User: The target is a glutathione transferase from Trichomonascus ciferrii, and the starting design is an 82-residue minibinder.

Target: MTVTLHWMNASAAHRVLWLLLELNVPYELKIHMRNPKTYLAPDELRRVHPLGKVPVVEDDGETLIESGYIVDHLISKYGKDTELAPKNEDERKKVQVSLHHAMSLLPAEVMLLTTQKIRSESPFIAKPITNIIANRIDSGFVRQDLVKQFDYLENMLKENGTGFFVGDHLSGADIIYIFPIENVLATPYFEKDRYPLLRKWLKTMHERPALKNSYDLVPDEDPSPKL

Starting design: SKRKERRKKMRKKALKDALKMIKKLVKKNMPGFNKLVSALDNLIEDVEDLEFDDDADFYKKMKKKTQKRLDEVDDEFKEKLN

How does the design sit?

Advisor: Its three helices cover a largely hydrophobic, mostly helical patch. Helix 1 meets target Ile118, Glu121 and Ile125, helix 2 reaches Ile133 and Ile137, and helix 3 runs from Ile125 past Ile129, Ile132 and Arg136 to Phe141 and Lys148. All structures and binding outcomes here come from a prediction model, not from measurement.

User: What does the first trial, M10F/N29Y/K78A, do?

Advisor: In helix 1, Met10 grazes target Ile125, while Asn29 touches Val110 and hydrogen-bonds to Thr114. Lys78 in helix 3 has no lasting contact. Predicted affinity increases, making this the incumbent. Phe10 rests against Ile125, Tyr29 keeps Val110 but loses the hydrogen bond, and Ala78 stays free. Extra hydrophobic contact may help, but no single mutation can be credited.

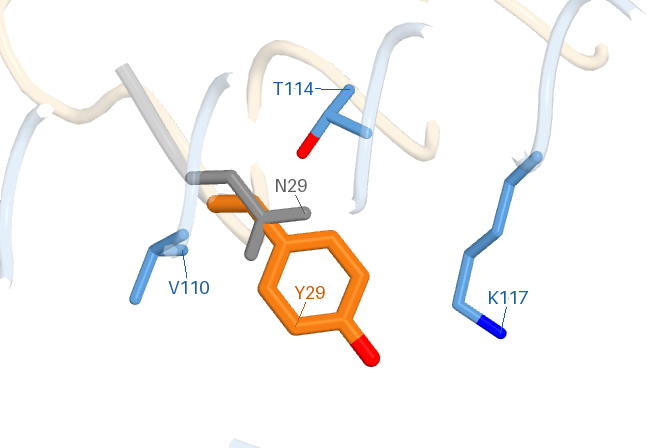
N29Y beside target Val110, Thr114 and Lys117, with the old side chain gray, the new one orange and target residues blue. Dashes in these pictures mark polar contacts in a single prediction; some don't hold up in repeat predictions, and the text doesn't count them.

User: Met62 in helix 3 lies against target Ile129. What about M62W?

Advisor: The score is about level, so the incumbent stays. Trp62 touches the same isoleucine. Binder Gln67 gains target Ile132 while binder Leu15 loses Ala126, perhaps an even trade.

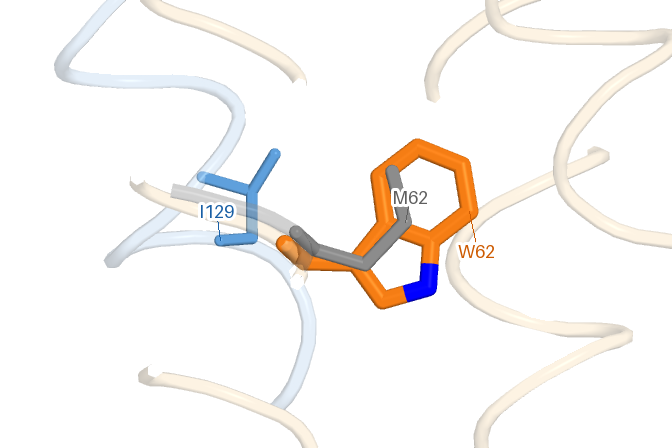
M62W next to target Ile129.

User: And K2R/M21L/N42E?

Advisor: Of these, only Met21 in helix 1 has a steady contact, with target Glu121. Predicted affinity holds, and the mutations are dropped. Leu21 keeps that contact and the other two stay off the target, so the interface is much as before.

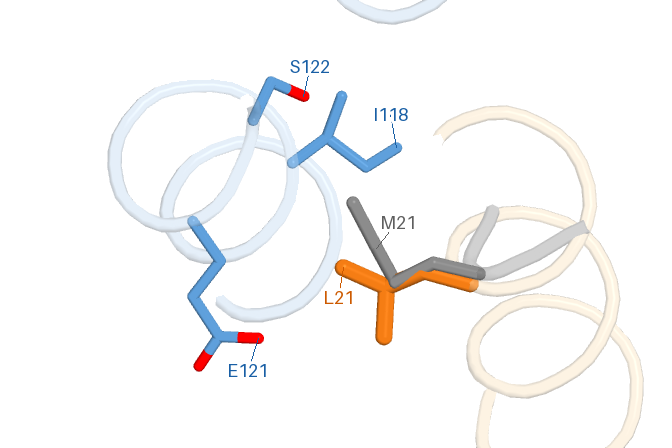
M21L with target Ile118, Glu121 and Ser122.

User: What happens with A14G/I22F/D74A?

Advisor: In helix 1, Ala14 touches target Ile125, and Ile22 sits among Ile118, Thr130 and Ile133. Asp74 in helix 3 forms a salt bridge with Arg136. The variant ties by the score and is not kept. Phe22 additionally reaches Ala134 and Ile137, but Gly14 only skims the target and Ala74 loses the bridge. Gains and losses may cancel.

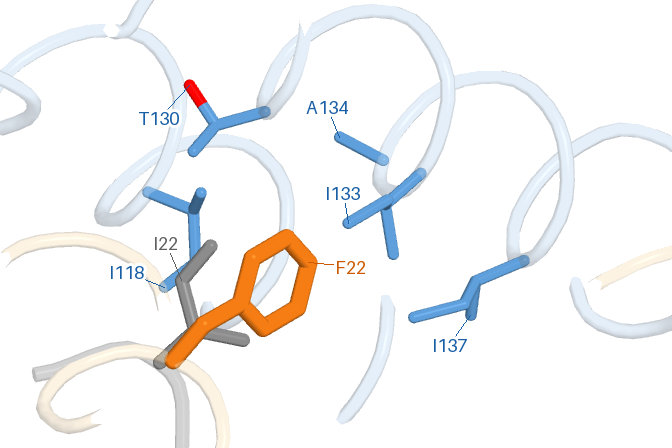
I22F among target Ile118, Thr130, Ile133, Ala134 and Ile137.

User: How does K9A/A14E/L50A fare?

Advisor: Ala14 meets target Ile125, while Lys9 in helix 1 and Leu50 in a loop have no stable partner. Predicted affinity is essentially unchanged, as is the incumbent. Glu14 still touches Ile125, possibly through its methylene groups, and the new alanines stay clear.

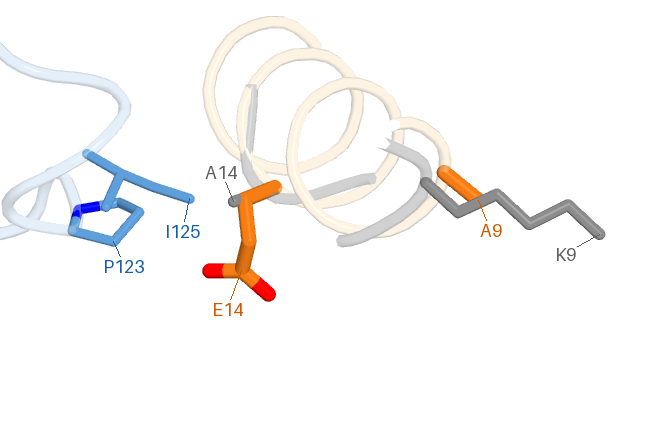
A14E and K9A, with target Pro123 and Ile125.

User: Met21 touches only target Glu121. What does M21W do?

Advisor: It is superior by the score and becomes the incumbent. Trp21 spans target Lys117, Ile118, Glu121 and Ser122. Elsewhere, binder Arg11 touches Ile125, Tyr29 reaches Leu227, and the Leu81 backbone hydrogen-bonds to Lys148. The broad indole ring probably covers surface that methionine and leucine leave open, including the nonpolar stems of charged side chains.

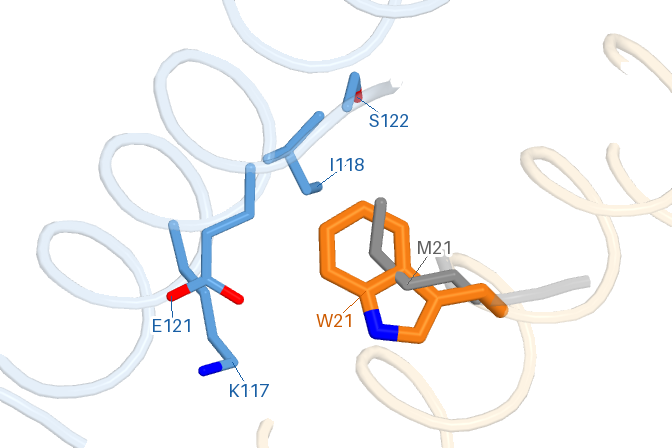
M21W against target Lys117, Ile118, Glu121 and Ser122.

User: What about L81N, near the end of helix 3?

Advisor: Leu81 contacts target Phe141, Gln144 and Asp145, besides its backbone bond to Lys148. Predicted affinity decreases, so leucine stays. Asn81 retains Phe141 and Lys148 and hydrogen-bonds to Gln144 and the Gly140 backbone, but loses Asp145. Those bonds apparently fail to repay the lost nonpolar packing, as water can satisfy such groups too.

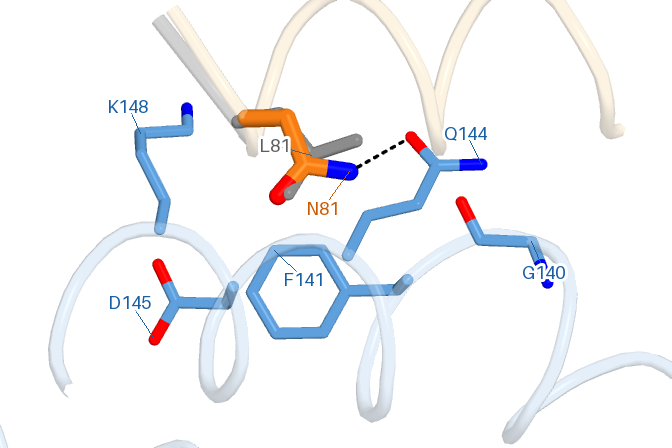
L81N with target Gly140, Phe141, Gln144, Asp145 and Lys148.

User: Thr66, midway along helix 3, nestles against target Ile129 and Ile132. How does T66D fare?

Advisor: It is far inferior by the score and is discarded. Asp66 makes no lasting contact, binder Leu70 loses Ile132, and the bond to target Lys148 disappears. Burying a carboxylate against isoleucines is costly, which probably unsettles this helix's fit.

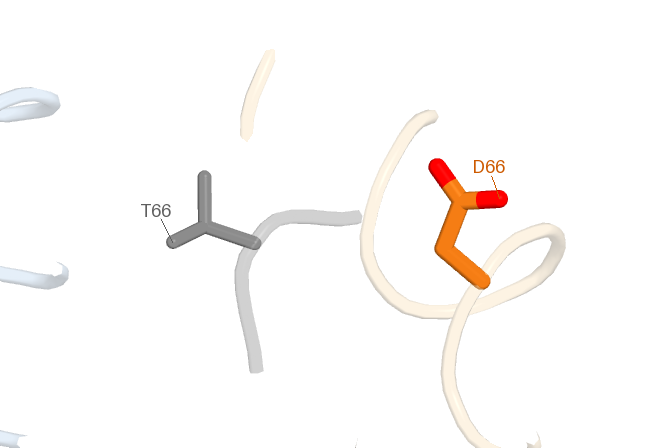
T66D, with the old binder laid onto the new pose and no target residue near enough to draw.

User: Back at Met62, beside target Ile129, what does M62Y do?

Advisor: Predicted affinity hardly moves, and methionine is retained. Tyr62 contacts Ile129, and binder Lys63 adds target Pro128. As with tryptophan, the ring finds no new partner, which may be why its size brings nothing.

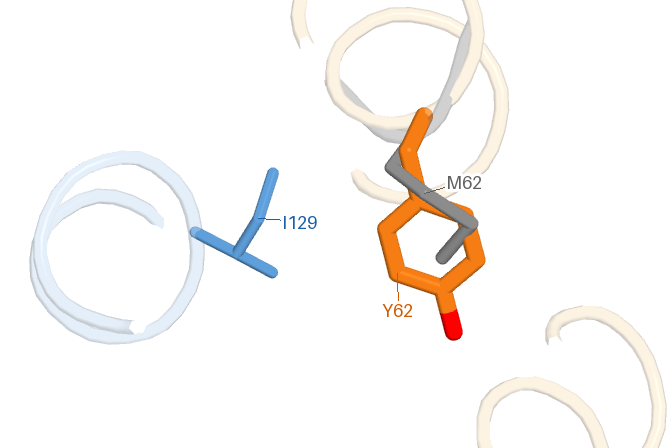
M62Y next to target Ile129.

User: Arg11 in helix 1 leans on target Ile125. And with R11E?

Advisor: The result is a draw by the score, leaving the incumbent in place. Glu11 keeps Ile125, though binder Ala14 loses it. The sign of the charge seems unimportant here.

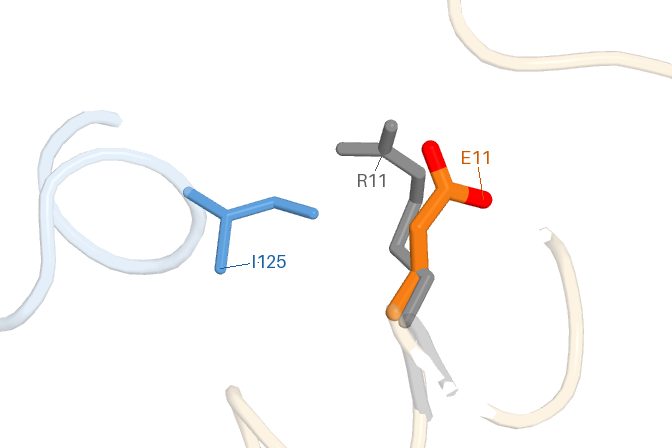
R11E beside target Ile125.

User: What about R11L at that same Ile125 contact?

Advisor: Predicted affinity again stays level, and Arg11 remains. Leu11 touches Ile125, while binder Leu15 loses target Ala126. A short stretch of hydrocarbon, which all three side chains offer, may suffice.

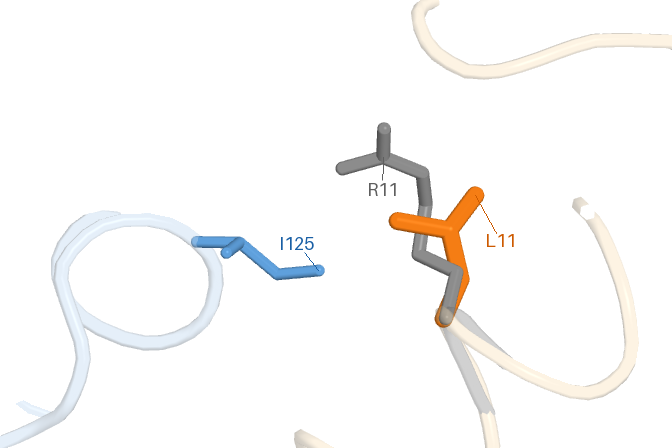
R11L beside target Ile125.

User: What comes of L19M/W21E/F77E?

Advisor: Leu19 in helix 1 brushes target Ile133, Trp21 covers the patch around Ile118, and Phe77 in helix 3 lies over Ile137, Gly140 and Phe141. The combination is inferior by the score and is set aside. Met19 settles against Ile133, but Glu21 loses its hold and Glu77 only grazes Phe141. Binder Asp71 also loses its salt bridge to Arg136. Replacing two aromatic rings with charges is the likely cause, though their shares cannot be separated.

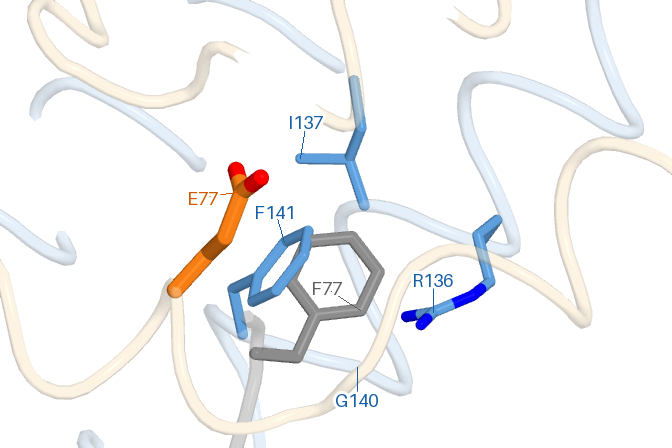
F77E with target Arg136, Ile137, Gly140 and Phe141.

User: Leu15 in helix 1 touches target Ala126 and Ile129. Does L15I matter?

Advisor: Predicted affinity is comparable, and Leu15 stays. Ile15 keeps only Ala126, binder Lys63 loses Ile129, and Phe77 loses Phe141. The contacts do not explain why this costs so little.

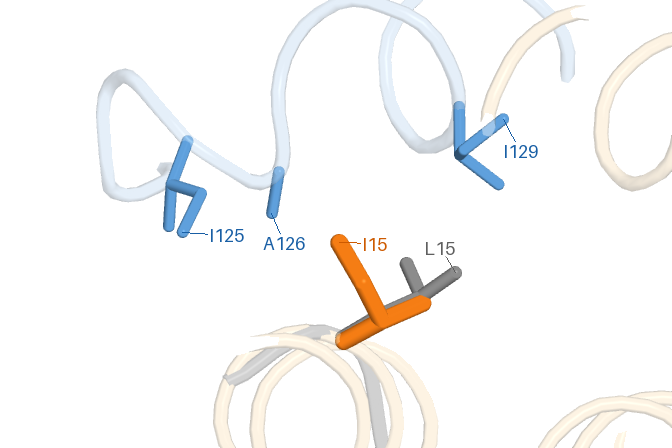
L15I with target Ile125, Ala126 and Ile129.

User: And F33M, in the loop after helix 1?

Advisor: Phe33 rests on target Met111 and Phe141. The variant matches the incumbent by the score without replacing it. Met33 has no steady partner, but binder Leu25 and Met30 both gain target Thr114, which may compensate.

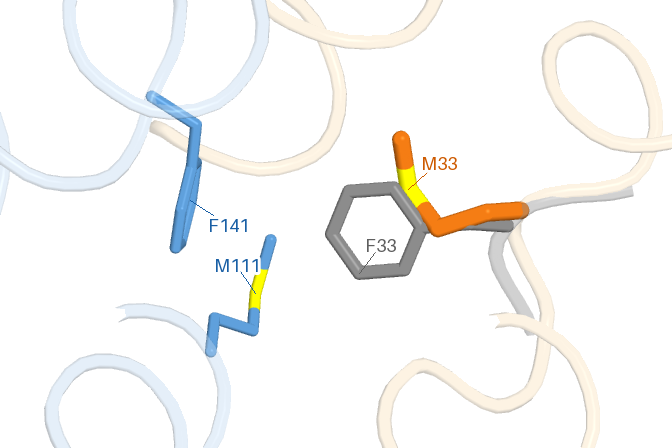
F33M with target Met111 and Phe141.

User: Phe10 lies against target Ile125. What does F10L do?

Advisor: There is no real change in predicted affinity, so Phe10 is kept. Leu10 loses the contact, suggesting that the ring contributes little in this design.

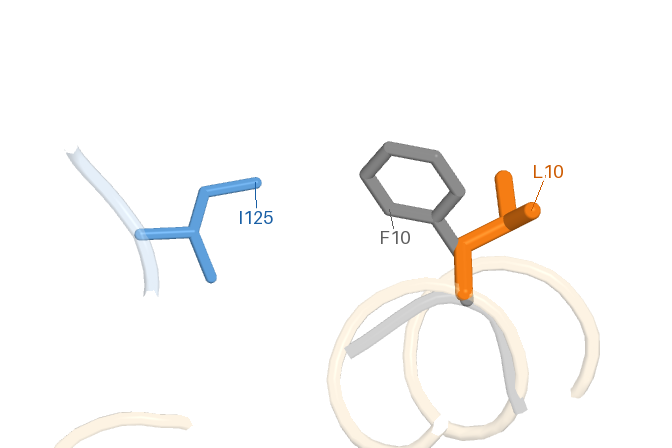
F10L with target Ile125.

User: Ala14 also meets target Ile125. What about A14M?

Advisor: It scores on a par with the incumbent, which stands. Met14 reaches Pro123 as well as Ile125. Since variants with glycine and glutamate also tie, this looks like a tolerant edge position.

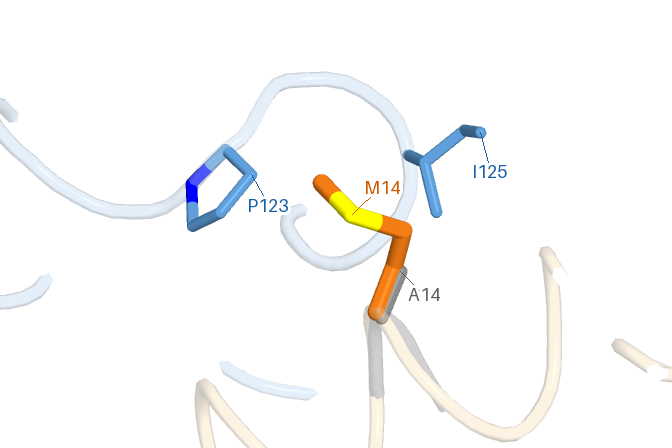
A14M with target Pro123 and Ile125.

User: Which design is best overall?

Advisor: The one carrying M10F/M21W/N29Y/K78A. It is superior to the start by the score, and its interface is predicted with confidence.

Final design: SKRKERRKKFRKKALKDALKWIKKLVKKYMPGFNKLVSALDNLIEDVEDLEFDDDADFYKKMKKKTQKRLDEVDDEFAEKLN

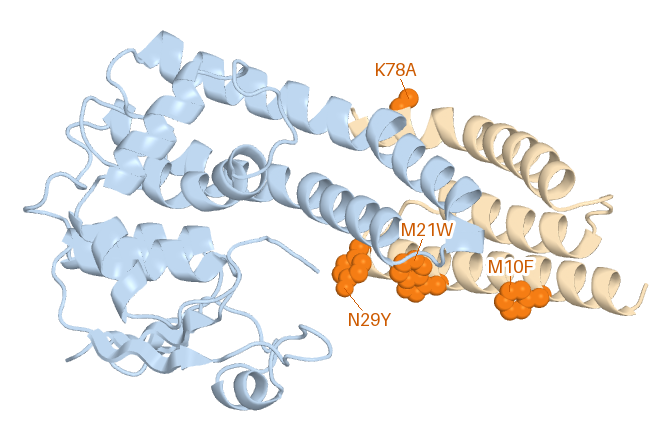
The final complex, with the target pale blue, the binder pale orange and the side chains that differ from the start as orange spheres.

User: What does this target want from a binder?

Advisor: The predictions favor broad nonpolar coverage. The clearest gain is tryptophan at binder position 21, across target Lys117, Ile118, Glu121 and Ser122. Position 66 suits an uncharged residue such as threonine against Ile129 and Ile132, and position 81 favors leucine over asparagine beside Phe141. Binder Ile22, Leu70 and Phe77 cover the hydrophobic ridge, and Asp71 and Asp74 pair with target Arg136, though none is tested alone.

Binder positions 10, 11, 14, 15, 33 and 62 tolerate the substitutions tried, without predicted gain. The predictions argue against trading packing for hydrogen bonds at 81, against replacing the rings at 21 and 77 together with glutamate, and above all against aspartate at 66, facing the target's isoleucines.